The starting design was a small protein of strands and helices, set against the thiosulfate oxidation carrier protein SoxY from Rhodospirillales.

Target sequence: MRRRDFLKLVSTGAAITVSMIPLAATATPESALKAIERIIGSKAPKDGKIKINMVDIAENGSTVPLTVMVDSPMTPDDHVKALHLFNDGNPLSDVASYHLGPHNGKAQISLRMRLIKTQNVIAVAEMSDGETYIIRRRIKVTIGGCGG

Starting design: GSYTFFDKKTKEGYAFNDDEESIKKQAKYAASESLVDKLIKKVEKEGDVEGELMGLIYEEDLSEEDKKVLKEFKELHKKVAEKHKKELEEEQQ

Predicted structure:
Amino acid sequence: MRRRDFLKLVSTGAAITVSMIPLAATATPESALKAIERIIGSKAPKDGKIKINMVDIAENGSTVPLTVMVDSPMTPDDHVKALHLFNDGNPLSDVASYHLGPHNGKAQISLRMRLIKTQNVIAVAEMSDGETYIIRRRIKVTIGGCGG
Amino acid sequence: GSYTFFDKKTKEGYAFNDDEESIKKQAKYAASESLVDKLIKKVEKEGDVEGELMGLIYEEDLSEEDKKVLKEFKELHKKVAEKHKKELEEEQQ
């Protein structure tokens, strides 16, 4: 019953066509670059300080674990203010921003990310002194993560 | 371990670490051991709640009691950020 009804709905198309129109922005290298530029402004970010611990090849992209670490003592005078994460090949166009401060004992976050295809994972750290740092990791994905 | 709370609406997250040094620092800035105790008990009671994309714990997956604890933690971050901003302004004068 549901499978036959589903196929008929797809073939007639009107309501499903609305859901099939790509209304969500697809992340691209260009859209990720614009998001990064919005955060860092005109000043070029530096390399260093940041590490992304993540597999080089994800056999299944649906929930890929990563840890991002920044070399900082996390003191009132020297700490990470924010850590921004991007990917450049998923359908989401937004950046995720993590607030940190000297009350964090270390500049480290752990999370999971959906990667629908081979793409870059980018981390940008804003430091308490106004400097920004950037790192990029290319992650190969064998089976892309779908929503759901 | 390291934990994040993530708000899907604002796309903002907050870091929390449960090692002894981090707990001491968080308590120092909160000026209240009660908040730190609530966060520790939450982690110990429920453990990690795996988030799909942007963190281990998504706010929409939390009970109403847990959302109150997260709100207090967000206020801690705001207080720390405001204190740091004031200290920078005083050093520049």

The binder's second strand paired with a target strand, K11 and G13 making backbone hydrogen bonds to target S97 and H99. From its first strand, T4 and F6 lay against target Y98, while S2 bonded to target Q108. Two binder helices gathered around the target loop bearing P102 and H103, using Q26, Y29, L76, H77 and V80. All structures and outcomes described here were computed, and none was measured in an assay.

The first trial, A31G, scored far above the starting design. This loop position had no steady contact with the target as either alanine or glycine. Elsewhere, L76 left target H103, and the binder's H84 lost its bond to the backbone of target P76. Glycine permits backbone angles that alanine disfavors and may have eased the loop, but the contacts did not explain the gain. The variant became the current lead.

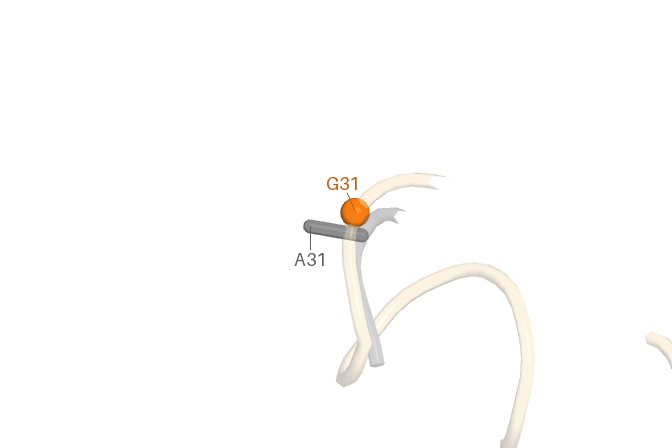
A31G, with the old side chain in gray and the new in orange; target residues, blue in these close-ups, are too distant to appear here. The close-ups each come from a single predicted structure, whose polar contacts are dashed; only those that persist from model to model count as bonds in the text.

G13S/Y14H fell far below the current lead and was discarded. G13 had paired with the backbone of target S97 and H99, and Y14 had rested against target H99. After the swaps, the binder could not be placed on the target with confidence. A side chain at 13 may have crowded the strand pairing, or the smaller ring at 14 may have supported it less well.

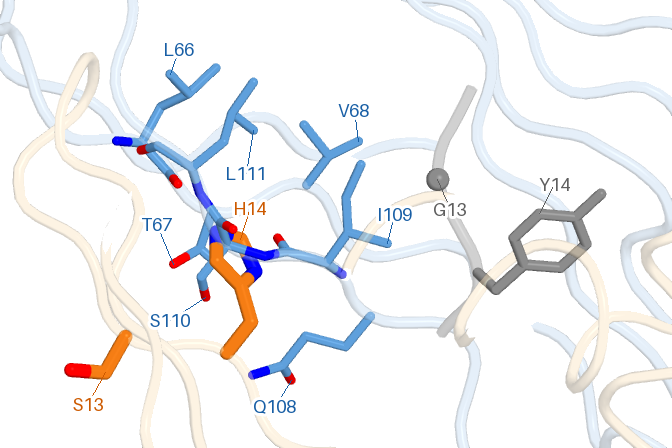
G13S/Y14H laid onto the earlier design's pose, with target L66 to V68 and Q108 to L111.

Next came T4A/L56V, which outperformed the current lead in silico. Alanine kept threonine's contact with target Y98. In the third strand, leucine had only grazed target S110 and L111, whereas valine settled against target L111. Valine's branched side chain favors strands, which may have helped, though neither swap was tested alone. Q26 also gained a backbone bond to target H103, and L76 returned to that residue. Both swaps were carried forward.

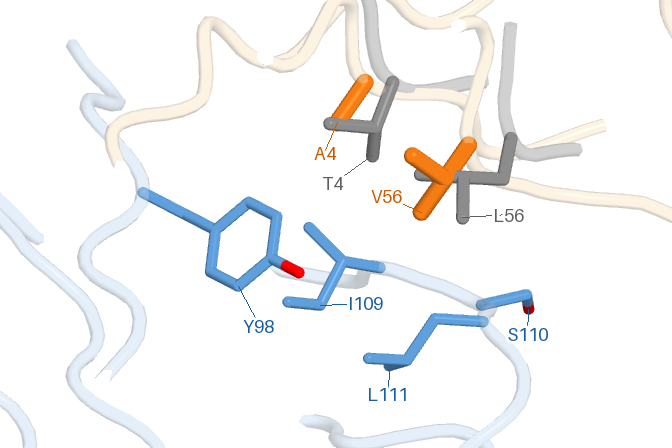
L56V and T4A beside target Y98, I109, S110 and L111.

G51E scored about level with the current lead. Glycine had hardly reached target R112, and the glutamate variant made a backbone hydrogen bond to it, while K11 lost a bond to the backbone of target S93. No salt bridge formed, despite the opposite charges of glutamate and arginine. Glycine stayed.

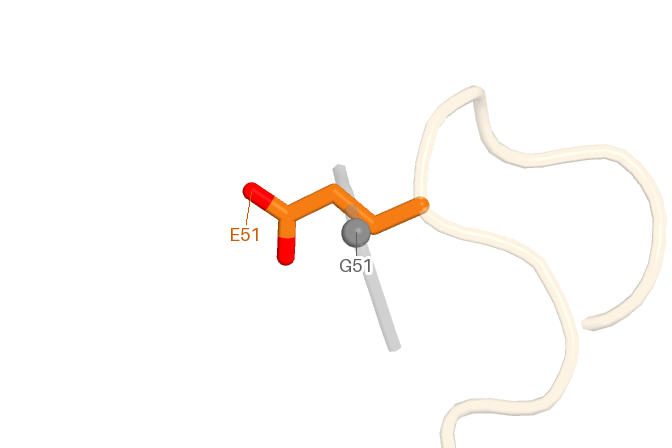
G51E, with no target residue near enough to be drawn.

With N17S/L53S/L76Y, the design underperformed by a wide margin in silico. N17 had hydrogen-bonded to target N104 and L53 had leaned on target R112, but the shorter serines scarcely reached the target. Tyrosine preserved leucine's contact with target H103, although Q26 lost its backbone bond there. Shortening two contacting side chains was a plausible cause, but the bulkier tyrosine could not be excluded. The set was dropped.

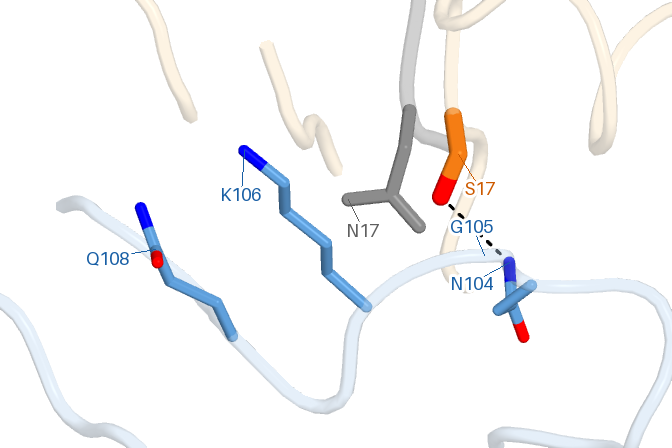
N17S near target N104, G105, K106 and Q108.

E20K left the design scoring about the same. Neither glutamate nor lysine at this position in the first helix made steady contact with the target, which probably explained why even a charge reversal mattered so little. The current lead was unchanged.

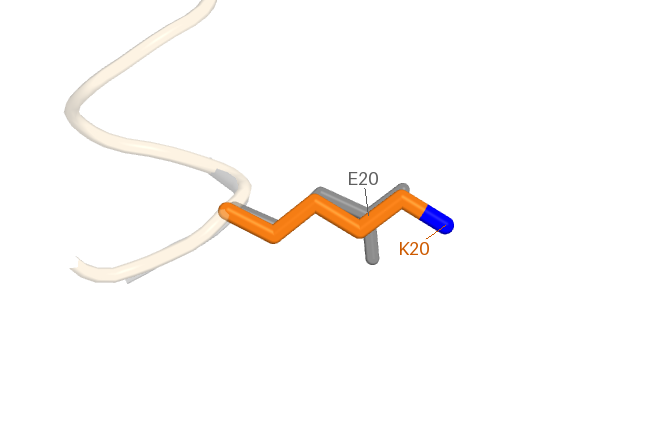
E20K, too far from the target for any of its residues to be shown.

G51E/V56E/H84F also scored on a par with the current lead. This time E51 found no steady partner. E56 kept valine's contact with target L111 and added a hydrogen bond to target Y98. In the third helix, phenylalanine lay against target P76, H79 and P102 but, lacking polar side-chain atoms, gave up histidine's bond to the backbone of target S128. Gains and losses may have cancelled, and none of the swaps was kept.

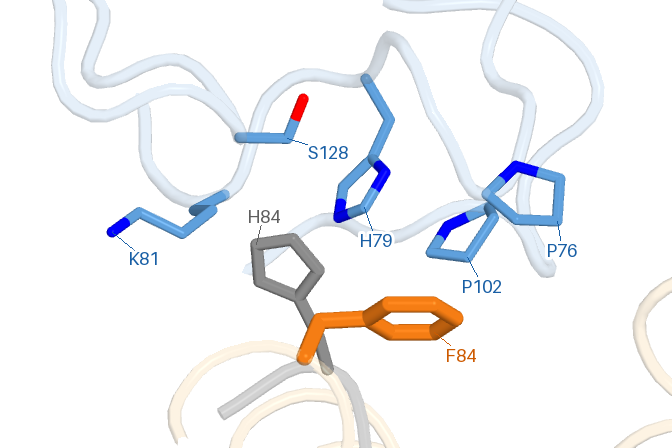
H84F among target P76, H79, K81, P102 and S128.

Q26L/G47A/F73Y scored above the current lead. Leucine stayed against target H103 but lost glutamine's bonds to target H103 and N104. Tyrosine at 73, where phenylalanine had made no steady contact, touched target H103 and bonded to target N104, presumably through its added hydroxyl. Position 47 remained away from the target. Elsewhere, D19 formed a salt bridge with target K106, while N17 and H77 lost their bonds to target N104 and H103, respectively. A nonpolar contact at 26 with a polar partner at 73 may have suited this loop better, and all three swaps entered the current lead.

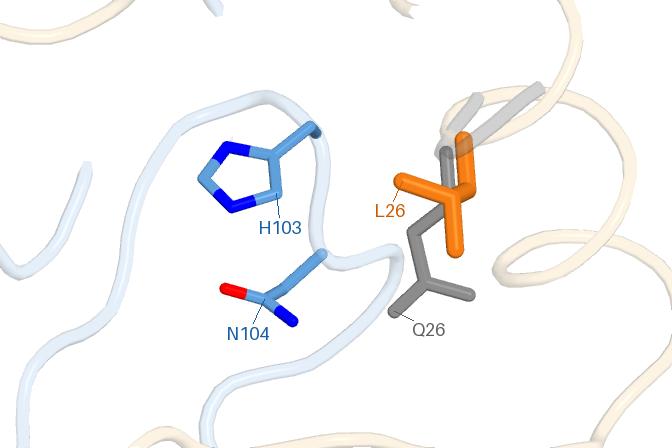
Q26L next to target H103 and N104.

The trial of Y14M/L26G/V56A landed far below the current lead. Methionine met target H103 instead of the tyrosine's partner, target H99. Glycine at 26 all but lost target H103, and alanine at 56 no longer reached target L111. The binder shifted on the target, and S2 lost its hold on target Q108. Removing bulk at three separate contacts probably left too little to fix the pose, so the variant was set aside.

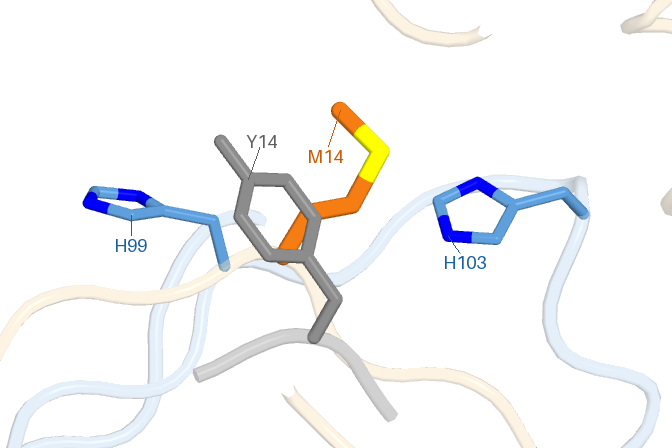
Y14M with target H99 and H103.

K42I/M54E/V56E outperformed the current lead in silico. Residue 42 had no steady target contact before or after. Methionine at 54 had only brushed target R112, whereas glutamate lay against target S110 and hydrogen-bonded to it. E56 again bonded to target Y98, touching both that residue and target L111. Glutamate can rest its carbon stem on nonpolar groups while its tip accepts a bond from a hydroxyl, which seemed to suit this patch. Still, V56E had brought no net gain in other company, so it could not be credited alone. This variant took over as the current lead.

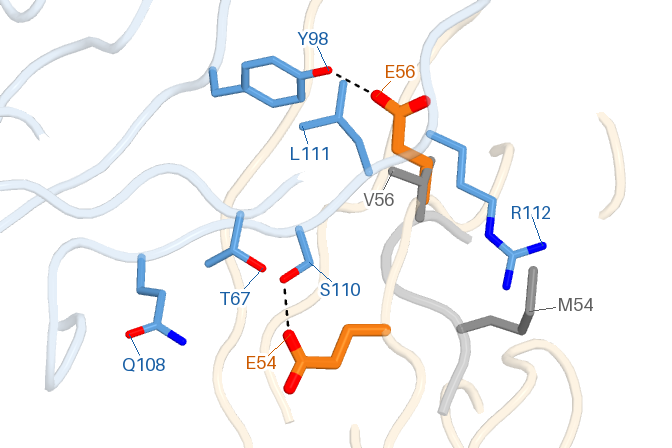
V56E and M54E facing target T67, Y98, Q108, S110, L111 and R112.

E12Y/I40F/E54Y scored far below the current lead and was not kept. Tyrosine at 12 spread over the target's H84, S97 and H99 but lost glutamate's hydrogen bond to target H99. Tyrosine at 54 gave up target S110 and merely skimmed target R112, while position 40 stayed out of contact. S2 and A15 also lost contacts with target Q108 and L100, respectively. The large rings may have fitted poorly where glutamates had made polar contacts.

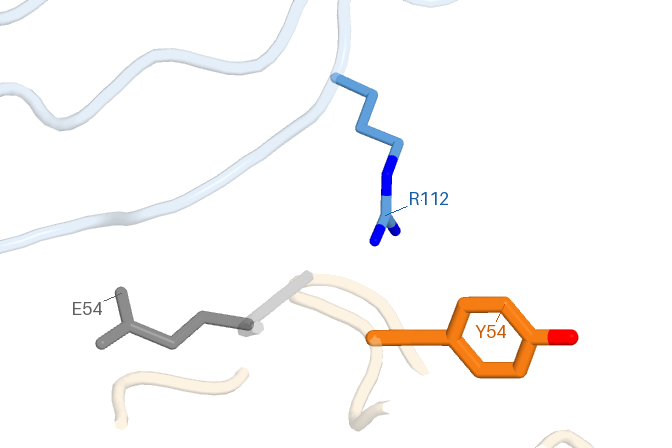
E54Y near target R112, with the old binder laid onto the new pose.

A4L/Y73P underperformed heavily in silico. Leucine kept alanine's contact with target Y98 and added target I109, but S2 stopped packing against target Q108 and I109, which suggested crowding. Proline removed the tyrosine's bond to target N104 and, having no backbone amide hydrogen, may also have disturbed the third helix. Either swap could have caused the drop, and both were rejected.

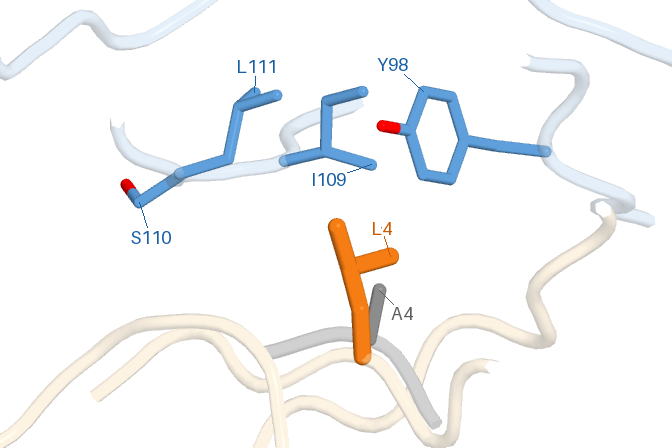
A4L beside target Y98, I109, S110 and L111.

K8Y/E54N scored roughly even with the current lead, which stayed in place. Loop position 8 made no steady contact in either form. Asparagine at 54 traded glutamate's bond to target S110 for contact with target R112, while S2 picked up a backbone bond to target S110. The E54 bond therefore appeared dispensable, at least with these other contacts in its place.

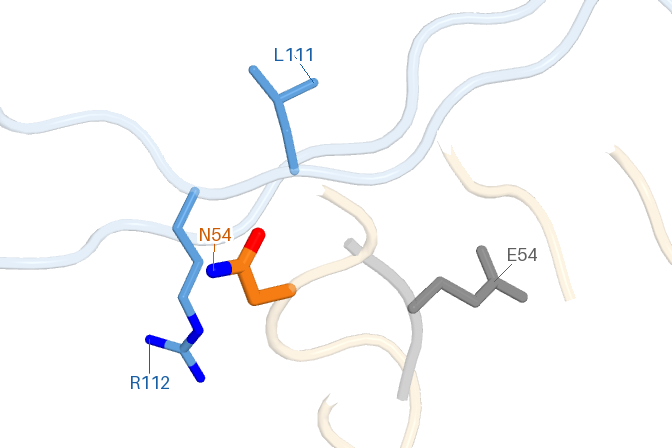
E54N with target L111 and R112, the old binder laid onto the new pose.

K11Y/L26K/Y73F came in below the current lead. Position 11 kept its backbone pairing with target S97, and lysine at 26 stayed against target H103 while adding a bond to its backbone. Phenylalanine at 73, however, lost the bond to target N104 and hardly met target H103. N17 regained target N104, but the salt bridge between D19 and target K106 disappeared. The result was consistent with a useful hydroxyl at 73, without isolating it. The swaps were dropped.

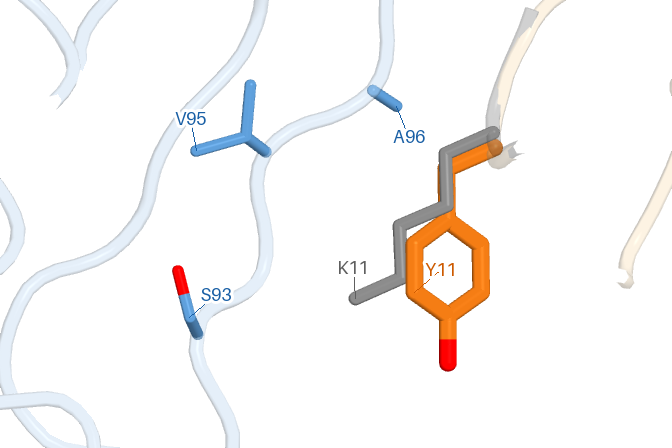
K11Y near target S93, V95 and A96, with the old binder laid onto the new pose.

E56M/H77Q/H84S likewise underperformed in silico. Methionine preserved the packing on target Y98 and L111 but lost the hydrogen bond to target Y98. In the current lead, H77 touched target H99, L100 and H103 and once more bonded to the last; glutamine retained only packing on target H103. Serine at 84 barely reached target H79 and lost histidine's bonds to the backbone of target P76 and S128. Each swap removed polar contacts, which together probably explained the decline, and none was retained.

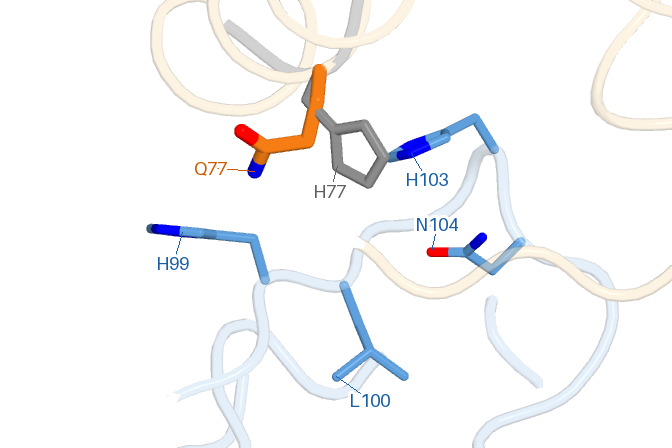
H77Q against target H99, L100, H103 and N104.

S2T/K8H/E91Q scored neither clearly above nor below the current lead. Threonine kept serine's bond to target Q108 and extended its packing to target S110, although N17 lost a bond to the backbone of target Q108. Position 8 again made no steady contact. Glutamine at 91 removed a negative charge near target D77, with no evident net benefit. The current lead stood.

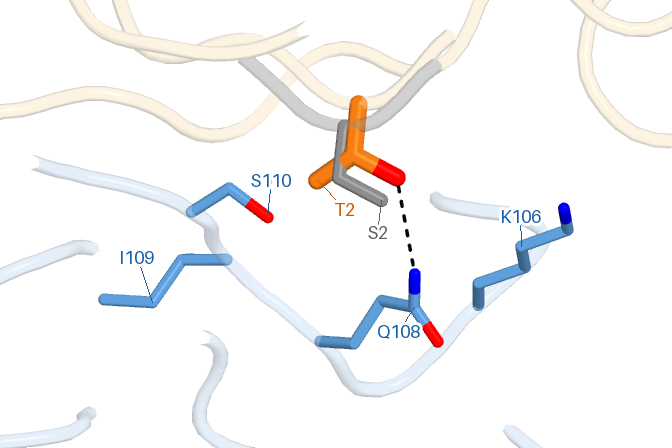
S2T with target K106, Q108, I109 and S110.

D7T/K11W/V80N scored below the current lead and was discarded. Position 7 stayed clear of the target. Tryptophan at 11 kept the backbone pairing with target S97 and also touched target R3. Asparagine at 80 replaced valine's packing on target P102 and H103 with a hydrogen bond to target H103. That bond may have been a poor exchange for a nonpolar fit, though the aromatic ring at 11 could also have contributed.

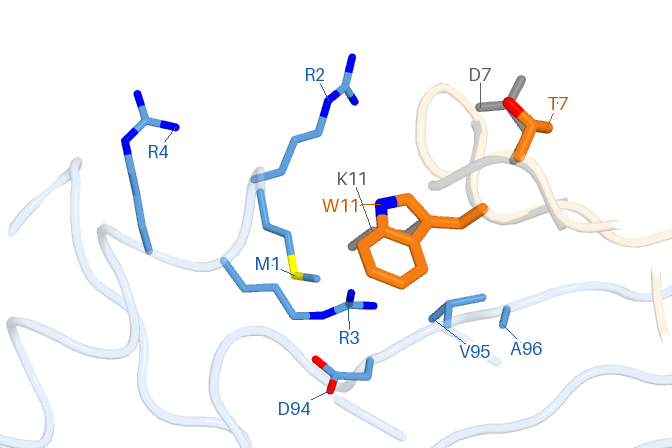
K11W and D7T, shown with target M1 to R4 and D94 to A96.

The best design overall was the one reached with K42I/M54E/V56E. Relative to the start, it carried T4A/Q26L/A31G/K42I/G47A/M54E/L56E/F73Y. It scored far above the starting design, and its interface was predicted with confidence.

Final design: GSYAFFDKKTKEGYAFNDDEESIKKLAKYAGSESLVDKLIKIVEKEADVEGELEGEIYEEDLSEEDKKVLKEYKELHKKVAEKHKKELEEEQQ

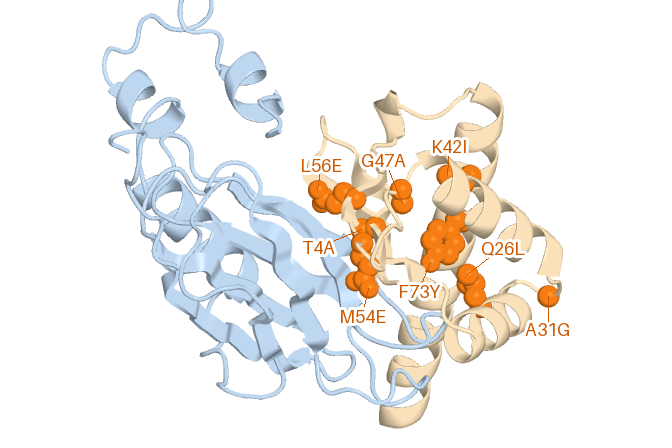
The final complex, with the target in pale blue, the binder in pale orange and side chains that differ from the start as orange spheres.

For this target, the predictions favored a binder strand paired with target S97 and H99, with E12, G13 and Y14 left intact. On the neighboring strands, they favored a small hydroxyl-bearing residue at binder position 2 for target Q108, and A4 and F6 against target Y98. Binder position 56 did well with enough side chain to reach target L111, as valine had, or as glutamate had while also bonding to target Y98. Position 54 accepted glutamate or asparagine.

Around target P102 to N104, the favored binders combined packing from L26, Y29 and V80 with hydrogen bonds from Y73 and H77. The binder's H84 added bonds to the backbone of target P76 and S128, and D19 complemented the charge of target K106. Away from the interface, the predictions strongly favored glycine over alanine at binder position 31.

The predictions disfavored sets of swaps that shortened contacting side chains, placed larger residues at binder positions 4, 12 or 13, or put proline in the third helix. Because those swaps came in groups, each warning remained an inference, and an added contact was no guarantee of better predicted binding.